An isoleucine on a helix of the Streptomyces anti-anti-sigma factor stood out in the site studied here, a largely helical patch of aliphatic side chains bordered by polar and charged residues. The binder directed at this target was a nanobody (VHH). All structures and binding outcomes described here came from computational prediction, and none was measured.

Target sequence: MTMYDAVTTGDDASREPEPKQRESGADDAPSPVSRERRDGTELLTLSGDLDLDVVEEIVPVLEAALAAQSGGLVIDLSGVTFADSSALNMLLRTHARTKLYLGGPLQPVVRRLFEITGIESVLNLHDSAAAALEAAGRARP

Starting nanobody: QLQLVESGGGLVQAGGSMRLSCAASRNIGDYTVGWHRQAPGKQRELVAKIFLELIKYADSVKGRFTISRDNTKNTVYLQMNSLKVEDTAVYYCAAFSMAEDRRYWGQGTQVTVSS

The predicted pose of the binder on its target:
């Protein structure tokens, strides 16, 4: 039960006059996820439009990273051009399972979606993947 | 097109309680849904919103109002307790679709809190 969320951000009343068009590659889309390990910290780099189909491709990689991590996980979102509710739910579930550090900068559409949904109030967003990695390394015992 | 219909408004004495409902014409489980209000002569302001398990309230209603949803009925609720005269406003349901990048609004329901 989530009764009272701590932060009133002064708000999200902004309206968008037109939907943003999304670009996806037709047949040769680059991989939406890559994974590497740095000094005991798992790093996932996500890119492109993250919808349900793409999230299903990301989840196995995410699960492998979660099984391998020992003090947190960094996800670089700077290459993400759109995220739907399935992608945001994936981030929330990951946040519940480990210490999750997100690397920005968020592209404008994604930043707006984070603000409208309020998800930024619970996620640990940093200015860059490098900053997120530094924070994760500092928190290691 | 998504349609939102608010109900439950009316007249209530200060200190009383009231529950508003926002019924949607289709599944809105992946929408950000919220209640906004507009008092006479004032700008419309966010009261509460819900996205997945995340909930946010305006400072002026924290501890008195509770937003909830029932996805099996495509309905979002606002339980309002300890009502004050300052809560008098037209209350609007809004739902934001990330897929369409678009916000939908209901027609509004009047809440009047008498002293």
């Amino acid at each position: 039960m989530t009764m009272y969320d701590a932060v009133t951000t002064g708000d999200d009343a902004s309206r968008e006059p037109e939907p943003k068009q999304r670009e996806s590659g037709a047949d040769d889309a680059p991989s939406p996820v890559s994974r590497e390990r740095r000094d005991g910290t798992e790093l996932l780099t996500l890119s492109g439009d993250l919808d349900l189909d793409v999230v299903e491709e990301i989840v196995p990689v995410l699960e492998a990273a979660l099984a391998a991590q020992s003090g947190g996980l960094v996800i670089d979102l700077s290459g993400v051009t759109f995220a739907d509710s399935s992608a945001l739910n994936m981030l929330l579930r990951t946040h519940a399972r480990t210490k999750l550090y997100l690397g920005g900068p968020l592209q404008p559409v994604v930043r707006r979606l984070f603000e409208i949904t309020g998800i930024e109030s619970v996620l640990n967003l940093h200015d860059s993947a490098a900053a997120a990695l530094e924070a994760a390394g500092r928190a290691r015992p | 097109q998504l349609q939102l219909v608010e109900s439950g408004g009316g007249l209530v004495q200060a200190g009383g309680s009231m529950r508003l409902s926002c019924a949607a014409s289709r599944n809105i489980g992946d929408y950000t849904v919220g209640w906004h209000r507009q008092a006479p002569g004032k700008q419309r302001e966010l009261v509460a919103k819900i996205f997945l398990e995340l909930i946010k309230y305006a400072d002026s209603v924290k501890g008195r109002f509770t937003i909830s949803r029932d996805n099996t009925k495509n309905t979002v609720y606002l339980q309002m307790n300890s009502l004050k005269v300052e809560d008098t406003a037209v209350y609007y349901c809004a739902a934001f679709s990330m897929a369409e990048d678009r916000r939908y609004w209901g027609q509004g329901t009047q809440v009047t809190v008498s002293s």

Residues are numbered sequentially along each chain, without an antibody numbering scheme. In the starting model that isoleucine, target I116, lay against binder T32 and F96, while its backbone accepted a hydrogen bond from binder K49. Each trial was compared with the parent sequence, meaning the best design up to that point.

Trial 1 introduced R103E in CDR3, where the arginine had only grazed target I116. Predicted binding was improved, and the change was carried forward. The pose shifted and the glutamate made no persistent contact with the target, so direct contacts did not explain the gain.

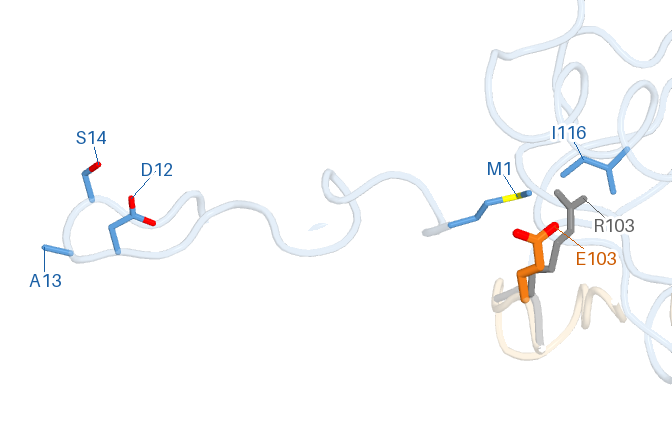
R103E near target I116, with the old side chain in gray, the new one in orange and target residues in blue, as in all close-ups. Dashes in these pictures mark polar contacts in a single prediction; some don't hold up in repeat predictions, and the text doesn't count them.

Trial 2 tested K49H in CDR2, replacing the lysine that hydrogen-bonded to the backbone of target E115 and I116. The modelled interface deteriorated sharply, and the parent sequence was kept. Histidine only brushed target I116 and T117, probably because it lacked the reach and flexibility to bring a donor to those backbone carbonyls.

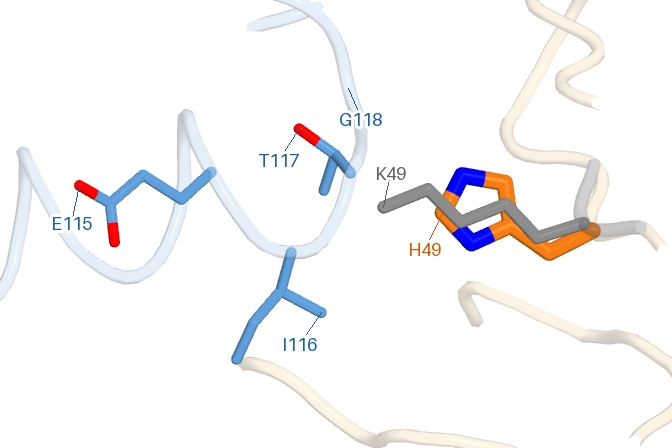
K49H beside target E115, I116, T117 and G118.

Trial 3 combined CDR1 and CDR2 changes as T32V/E53P. Binder T32 had rested on target I116, and binder E53 had made marginal contact with target L92. Predicted binding was essentially unchanged, and neither change was retained. In a shifted pose, valine touched target I116 and T117 and proline lay against target L92, but this added nonpolar contact brought no evident net benefit.

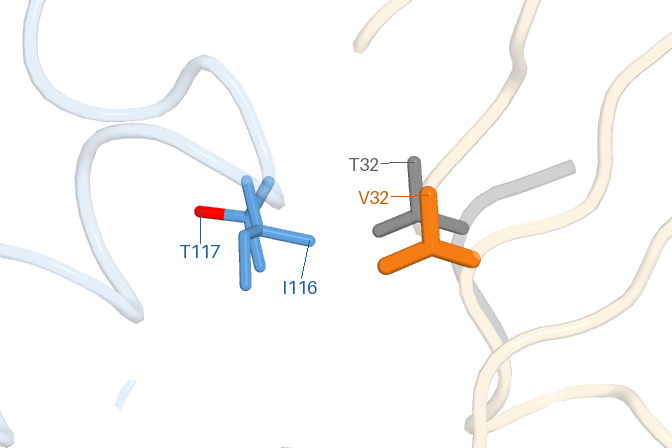
T32V with target I116 and T117.

Trial 4 applied T32A/E53L to the same binder residues, the threonine on target I116 and the glutamate at the edge of target L92. The result was a large predicted loss, and both changes were discarded. The pose moved, leaving alanine against target T117 and leucine without a stable partner. Lost packing on target I116 may have contributed, although the two changes were not separated.

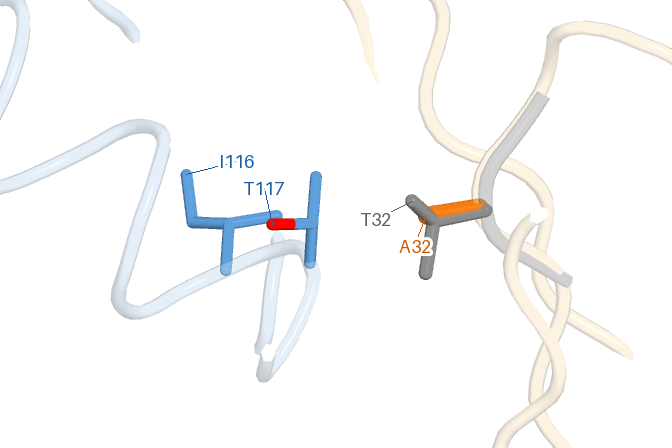
T32A with target I116 and T117, the parent binder overlaid on the variant's pose.

Trial 5 made the CDR2 change L54V, shortening a leucine that sat against target L92, I119 and V122. The variant outperformed the parent sequence in silico and replaced it. Valine kept those partners and added target G118. As the pose adjusted, binder E53 settled onto target L92 and binder K56 formed a salt bridge with target E120. The compact, beta-branched side chain may have let the loop seat more closely on this hydrophobic patch.

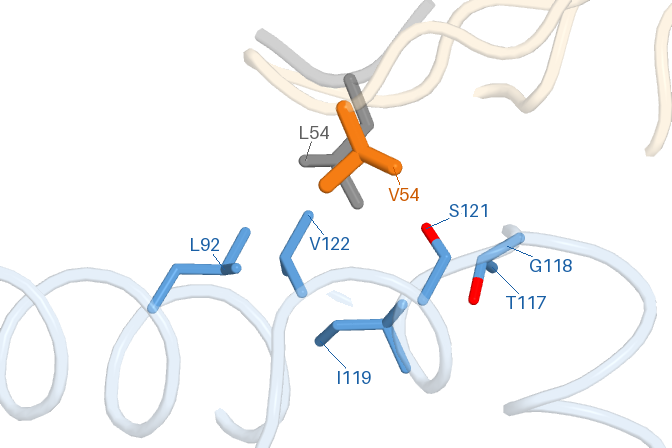
L54V among target L92, G118, I119 and V122.

Trial 6 introduced L52H/V54M in CDR2. The leucine had contacted target N89 and L92, and the valine target L92, G118, I119 and V122. The pair was predicted to be severely damaging and was dropped. The nanobody could no longer be placed reliably, so new contacts could not be assigned. A polar ring beside target L92, a longer chain at binder position 54, or both could have disrupted the fit.

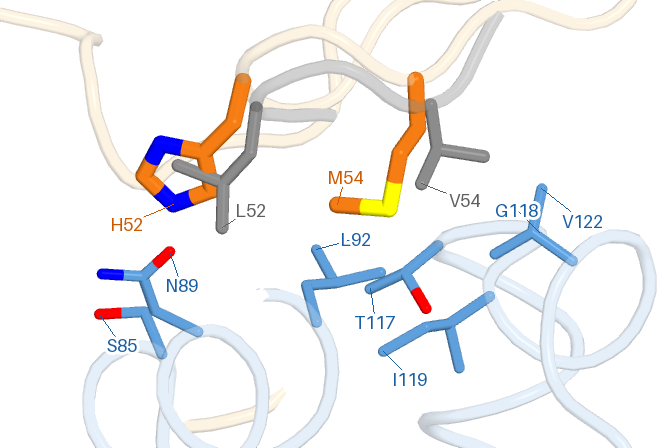
L52H/V54M overlaid on the parent pose, with target N89, L92, I119 and V122.

Trial 7 examined M98F in CDR3, where methionine lay across target D84, S85, L88 and L113. The change was predicted to be tolerated, without an advantage, and methionine stayed. Phenylalanine covered the same residues and also reached target T117, suggesting that this surface could accept either a flexible or an aromatic hydrophobic group.

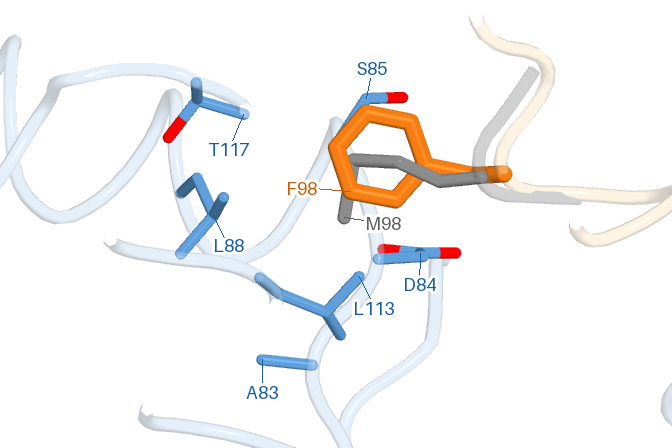
M98F with target D84, S85, L88, L113 and T117, the parent binder overlaid on the variant's pose.

In trial 8, D30S replaced the CDR1 aspartate that hydrogen-bonded to target S85. Predicted binding remained about the same, and the parent sequence stood. Serine made only slight contact with target S85, which implied that the hydrogen bond contributed little.

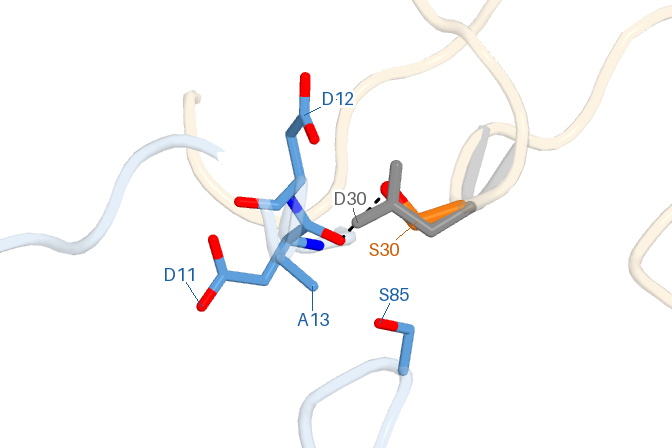
D30S near target S85, the parent binder overlaid on the variant's pose.

Trial 9 tested T32V alone, exchanging the hydroxyl of the threonine on target I116 for a methyl group. The variant performed on a par with the parent sequence in silico and was not adopted. Valine contacted target I116 and T117, and binder M98 also reached target T117, but the salt bridge from binder K56 to target E120 was lost. These differences may have offset one another, or each may have been minor.

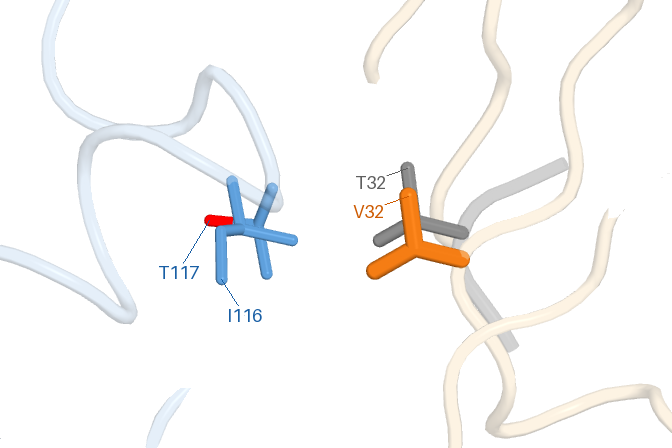
T32V against target I116 and T117.

Trial 10 added a hydroxyl in CDR2 through F51Y, on a ring that had nestled against target S85, L88 and T117. Predicted binding was reduced, so phenylalanine was kept. Tyrosine contacted target L88, T117 and I119 but no longer S85. Its hydroxyl was probably costly to accommodate in these mostly nonpolar surroundings, where it gained no hydrogen bond to the target.

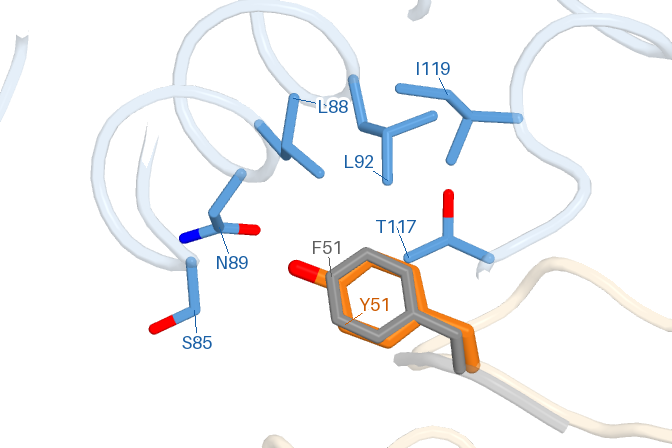
F51Y among target S85, L88, T117 and I119.

Trial 11 substituted an aromatic residue, as K49Y, for the lysine bonded to the backbone of target E115 and I116. A large predicted loss followed, and the change was rejected. The model gave no dependable binding orientation. Together with K49H, this suggested that a rigid ring could not stand in for a slender, positively charged donor at these carbonyls.

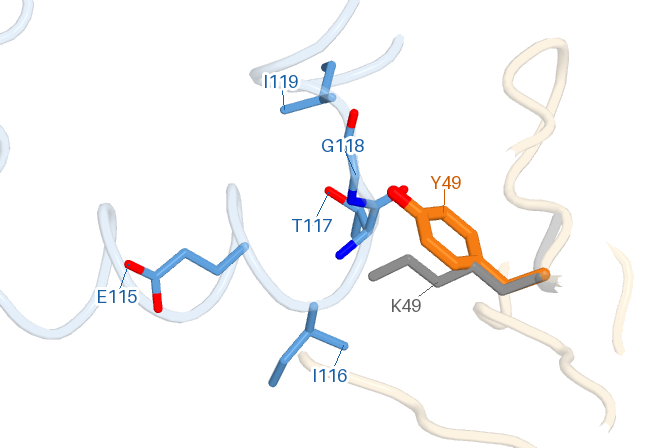
K49Y overlaid on the parent pose, with target E115, I116 and T117.

Trial 12 used D30N to neutralize the aspartate hydrogen-bonded to target S85. Predicted binding was effectively unchanged, and the aspartate was retained. Asparagine rested against target S85 without the hydrogen bond. As with serine, neither that bond nor the negative charge appeared necessary.

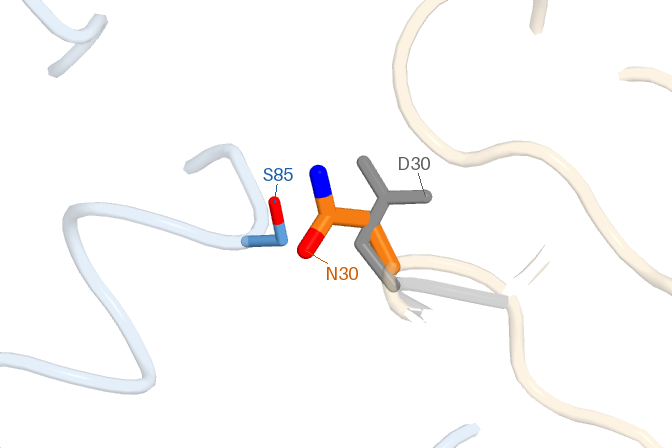
D30N beside target S85.

Trial 13 made the change E53V in CDR2, where the glutamate by then lay against target L92. There was no clear predicted gain or loss, and the parent sequence was kept. Valine maintained that contact in a shifted pose, so a small nonpolar group seemed to serve about as well as the methylenes of glutamate.

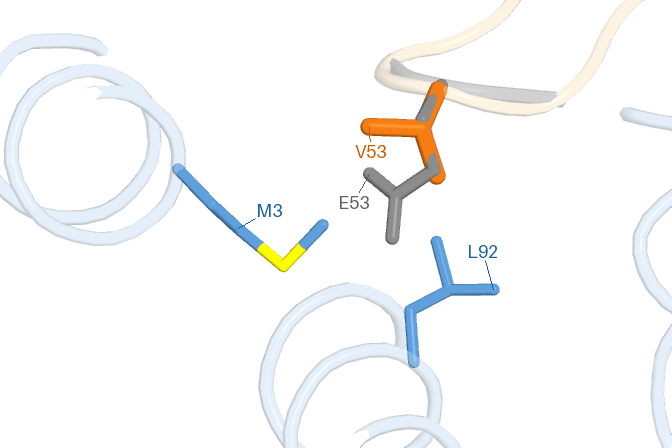
E53V with target M3 and L92, the parent binder overlaid on the variant's pose.

Trial 14 tested D30L/F51Y, altering both the aspartate bonded to target S85 and the phenylalanine on target S85, L88 and T117. The variant underperformed by a wide margin in silico and was set aside. No trustworthy complex emerged. Because F51Y alone had caused a smaller predicted loss in the same parent sequence, the leucine probably added to the damage, perhaps by placing hydrophobic bulk beside a polar residue.

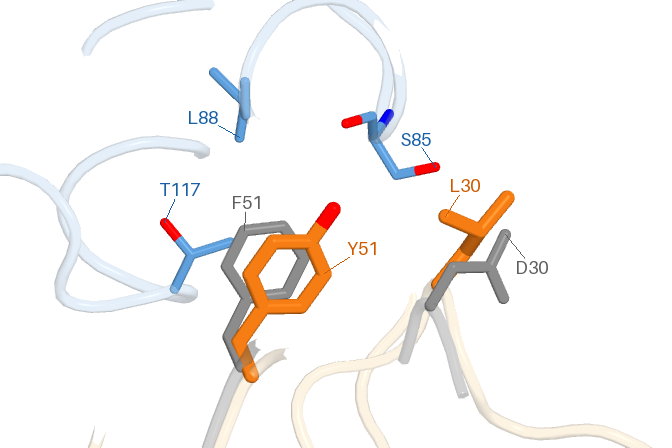
D30L/F51Y overlaid on the parent pose, with target S85, L88 and T117.

Trial 15 introduced V54I, enlarging the valine that contacted target L92, G118, I119 and V122. The change was predicted to be tolerated but offered no gain and was not carried forward. Isoleucine kept the same partners, while the pose moved and binder K56 lost its salt bridge to target E120. Since isoleucine matched valine and leucine had done less well, beta-branching may have mattered more than size.

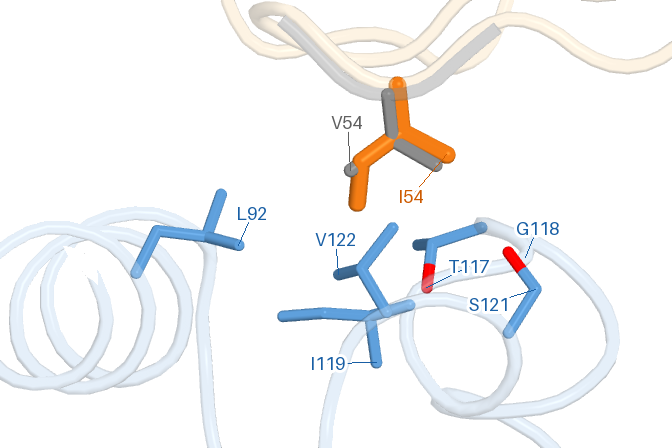
V54I among target L92, G118, I119 and V122.

In trial 16, D30Y put a large aromatic residue in place of the aspartate bonded to target S85. The modelled interface deteriorated, and the change was discarded. In an altered pose, tyrosine touched target M3, Y4 and S85 and hydrogen-bonded to the backbone of target Y4 and D5. These additional contacts did not explain the loss. They involved the target's possibly flexible N-terminus, and the ring may have displaced the binder from a better fit at the main site.

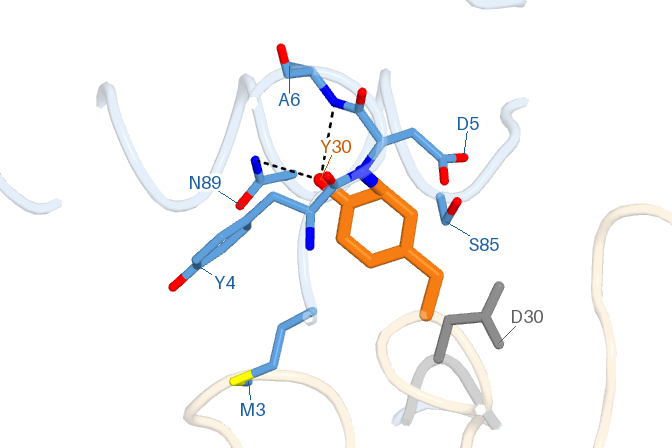
D30Y with target M3, Y4, D5 and S85.

Trial 17 paired two CDR2 changes, L52F/K56N. The leucine had lain on target N89 and L92, while the lysine had formed a salt bridge with target E120 and touched S121. The combination was predicted to be advantageous and became the parent sequence. Phenylalanine kept the leucine's partners, and asparagine hydrogen-bonded to target S121. With a shift in pose, binder F51 gained target L92 and binder V54 lost target G118. Broader aromatic coverage of target L92 or the new hydrogen bond could have been responsible, but neither change was tested alone.

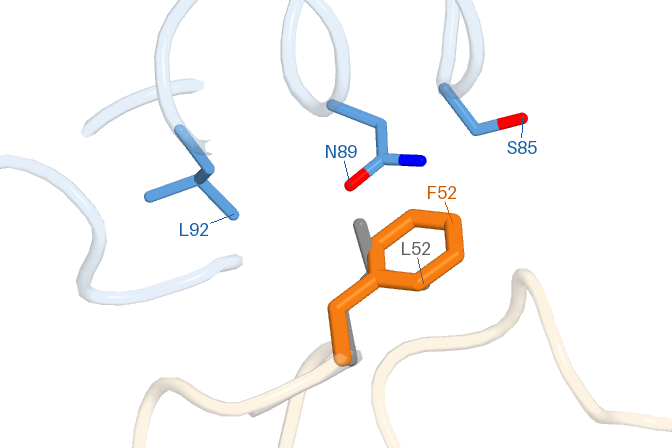
L52F with target S85, N89 and L92.

Trial 18 tested T32S, removing a methyl group from the CDR1 threonine, which now rested on target T117. Predicted binding was about unchanged, and threonine was kept. In a shifted pose, serine contacted target I116 and T117 and hydrogen-bonded to the I116 backbone, while binder M98 reached target T117. The new bond may have done little more than repay the cost of removing water from the polar groups.

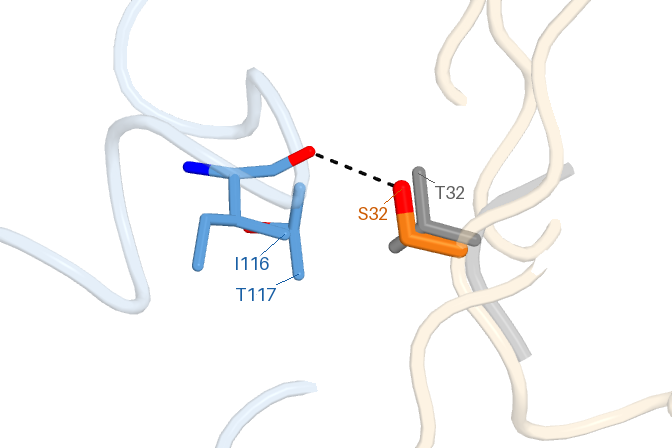
T32S beside target I116 and T117.

The best design overall was that of trial 17, which carried L52F/V54/K56N together with the CDR3 glutamate, or L52F/L54V/K56N/R103E relative to the start. It far outperformed the starting nanobody in silico, and its interface was predicted with confidence.

Final nanobody: QLQLVESGGGLVQAGGSMRLSCAASRNIGDYTVGWHRQAPGKQRELVAKIFFEVINYADSVKGRFTISRDNTKNTVYLQMNSLKVEDTAVYYCAAFSMAEDREYWGQGTQVTVSS

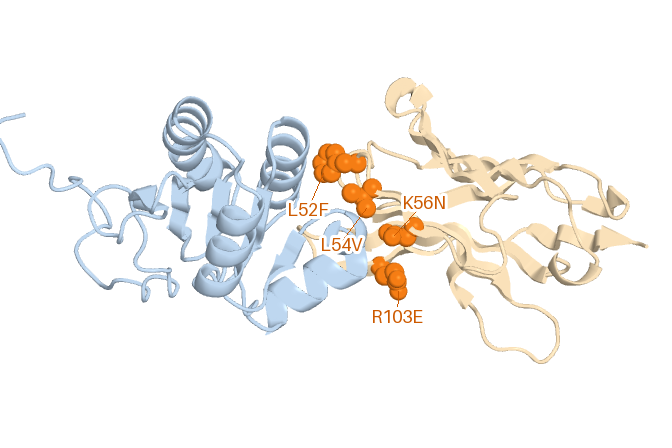
The final complex, with the target in pale blue, the binder in pale orange and the side chains that differ from the start as orange spheres.

Overall, the predictions favored hydrophobic coverage of the target's helical patch, supplied largely by CDR2. Binder F51 spanned target S85, L88, L92, T117 and I119, and a beta-branched valine or isoleucine at binder position 54 suited target L92, I119 and V122. Binder F52, on target N89 and L92, was favored jointly with binder N56, bonded to target S121. In CDR3, methionine or phenylalanine at position 98 covered target L88 and L113. Binder F96 on target I116 and the salt bridge from binder D101 to target R112 were present in both the starting and final models, but neither binder residue was varied.

Among polar contacts, the predictions most clearly favored lysine at binder position 49, reaching the backbone of target E115 and I116. They accepted small polar residues at binder position 30, threonine, valine or serine at 32, and glutamate or valine at 53, and they preferred glutamate to arginine at 103. They disfavored histidine or tyrosine at binder position 49 and tyrosine at 30 or 51, along with the combinations T32A/E53L, L52H/V54M and D30L/F51Y. Side chains whose shape and polarity matched the helical patch appeared to count for more in predicted binding than simply touching more of the target.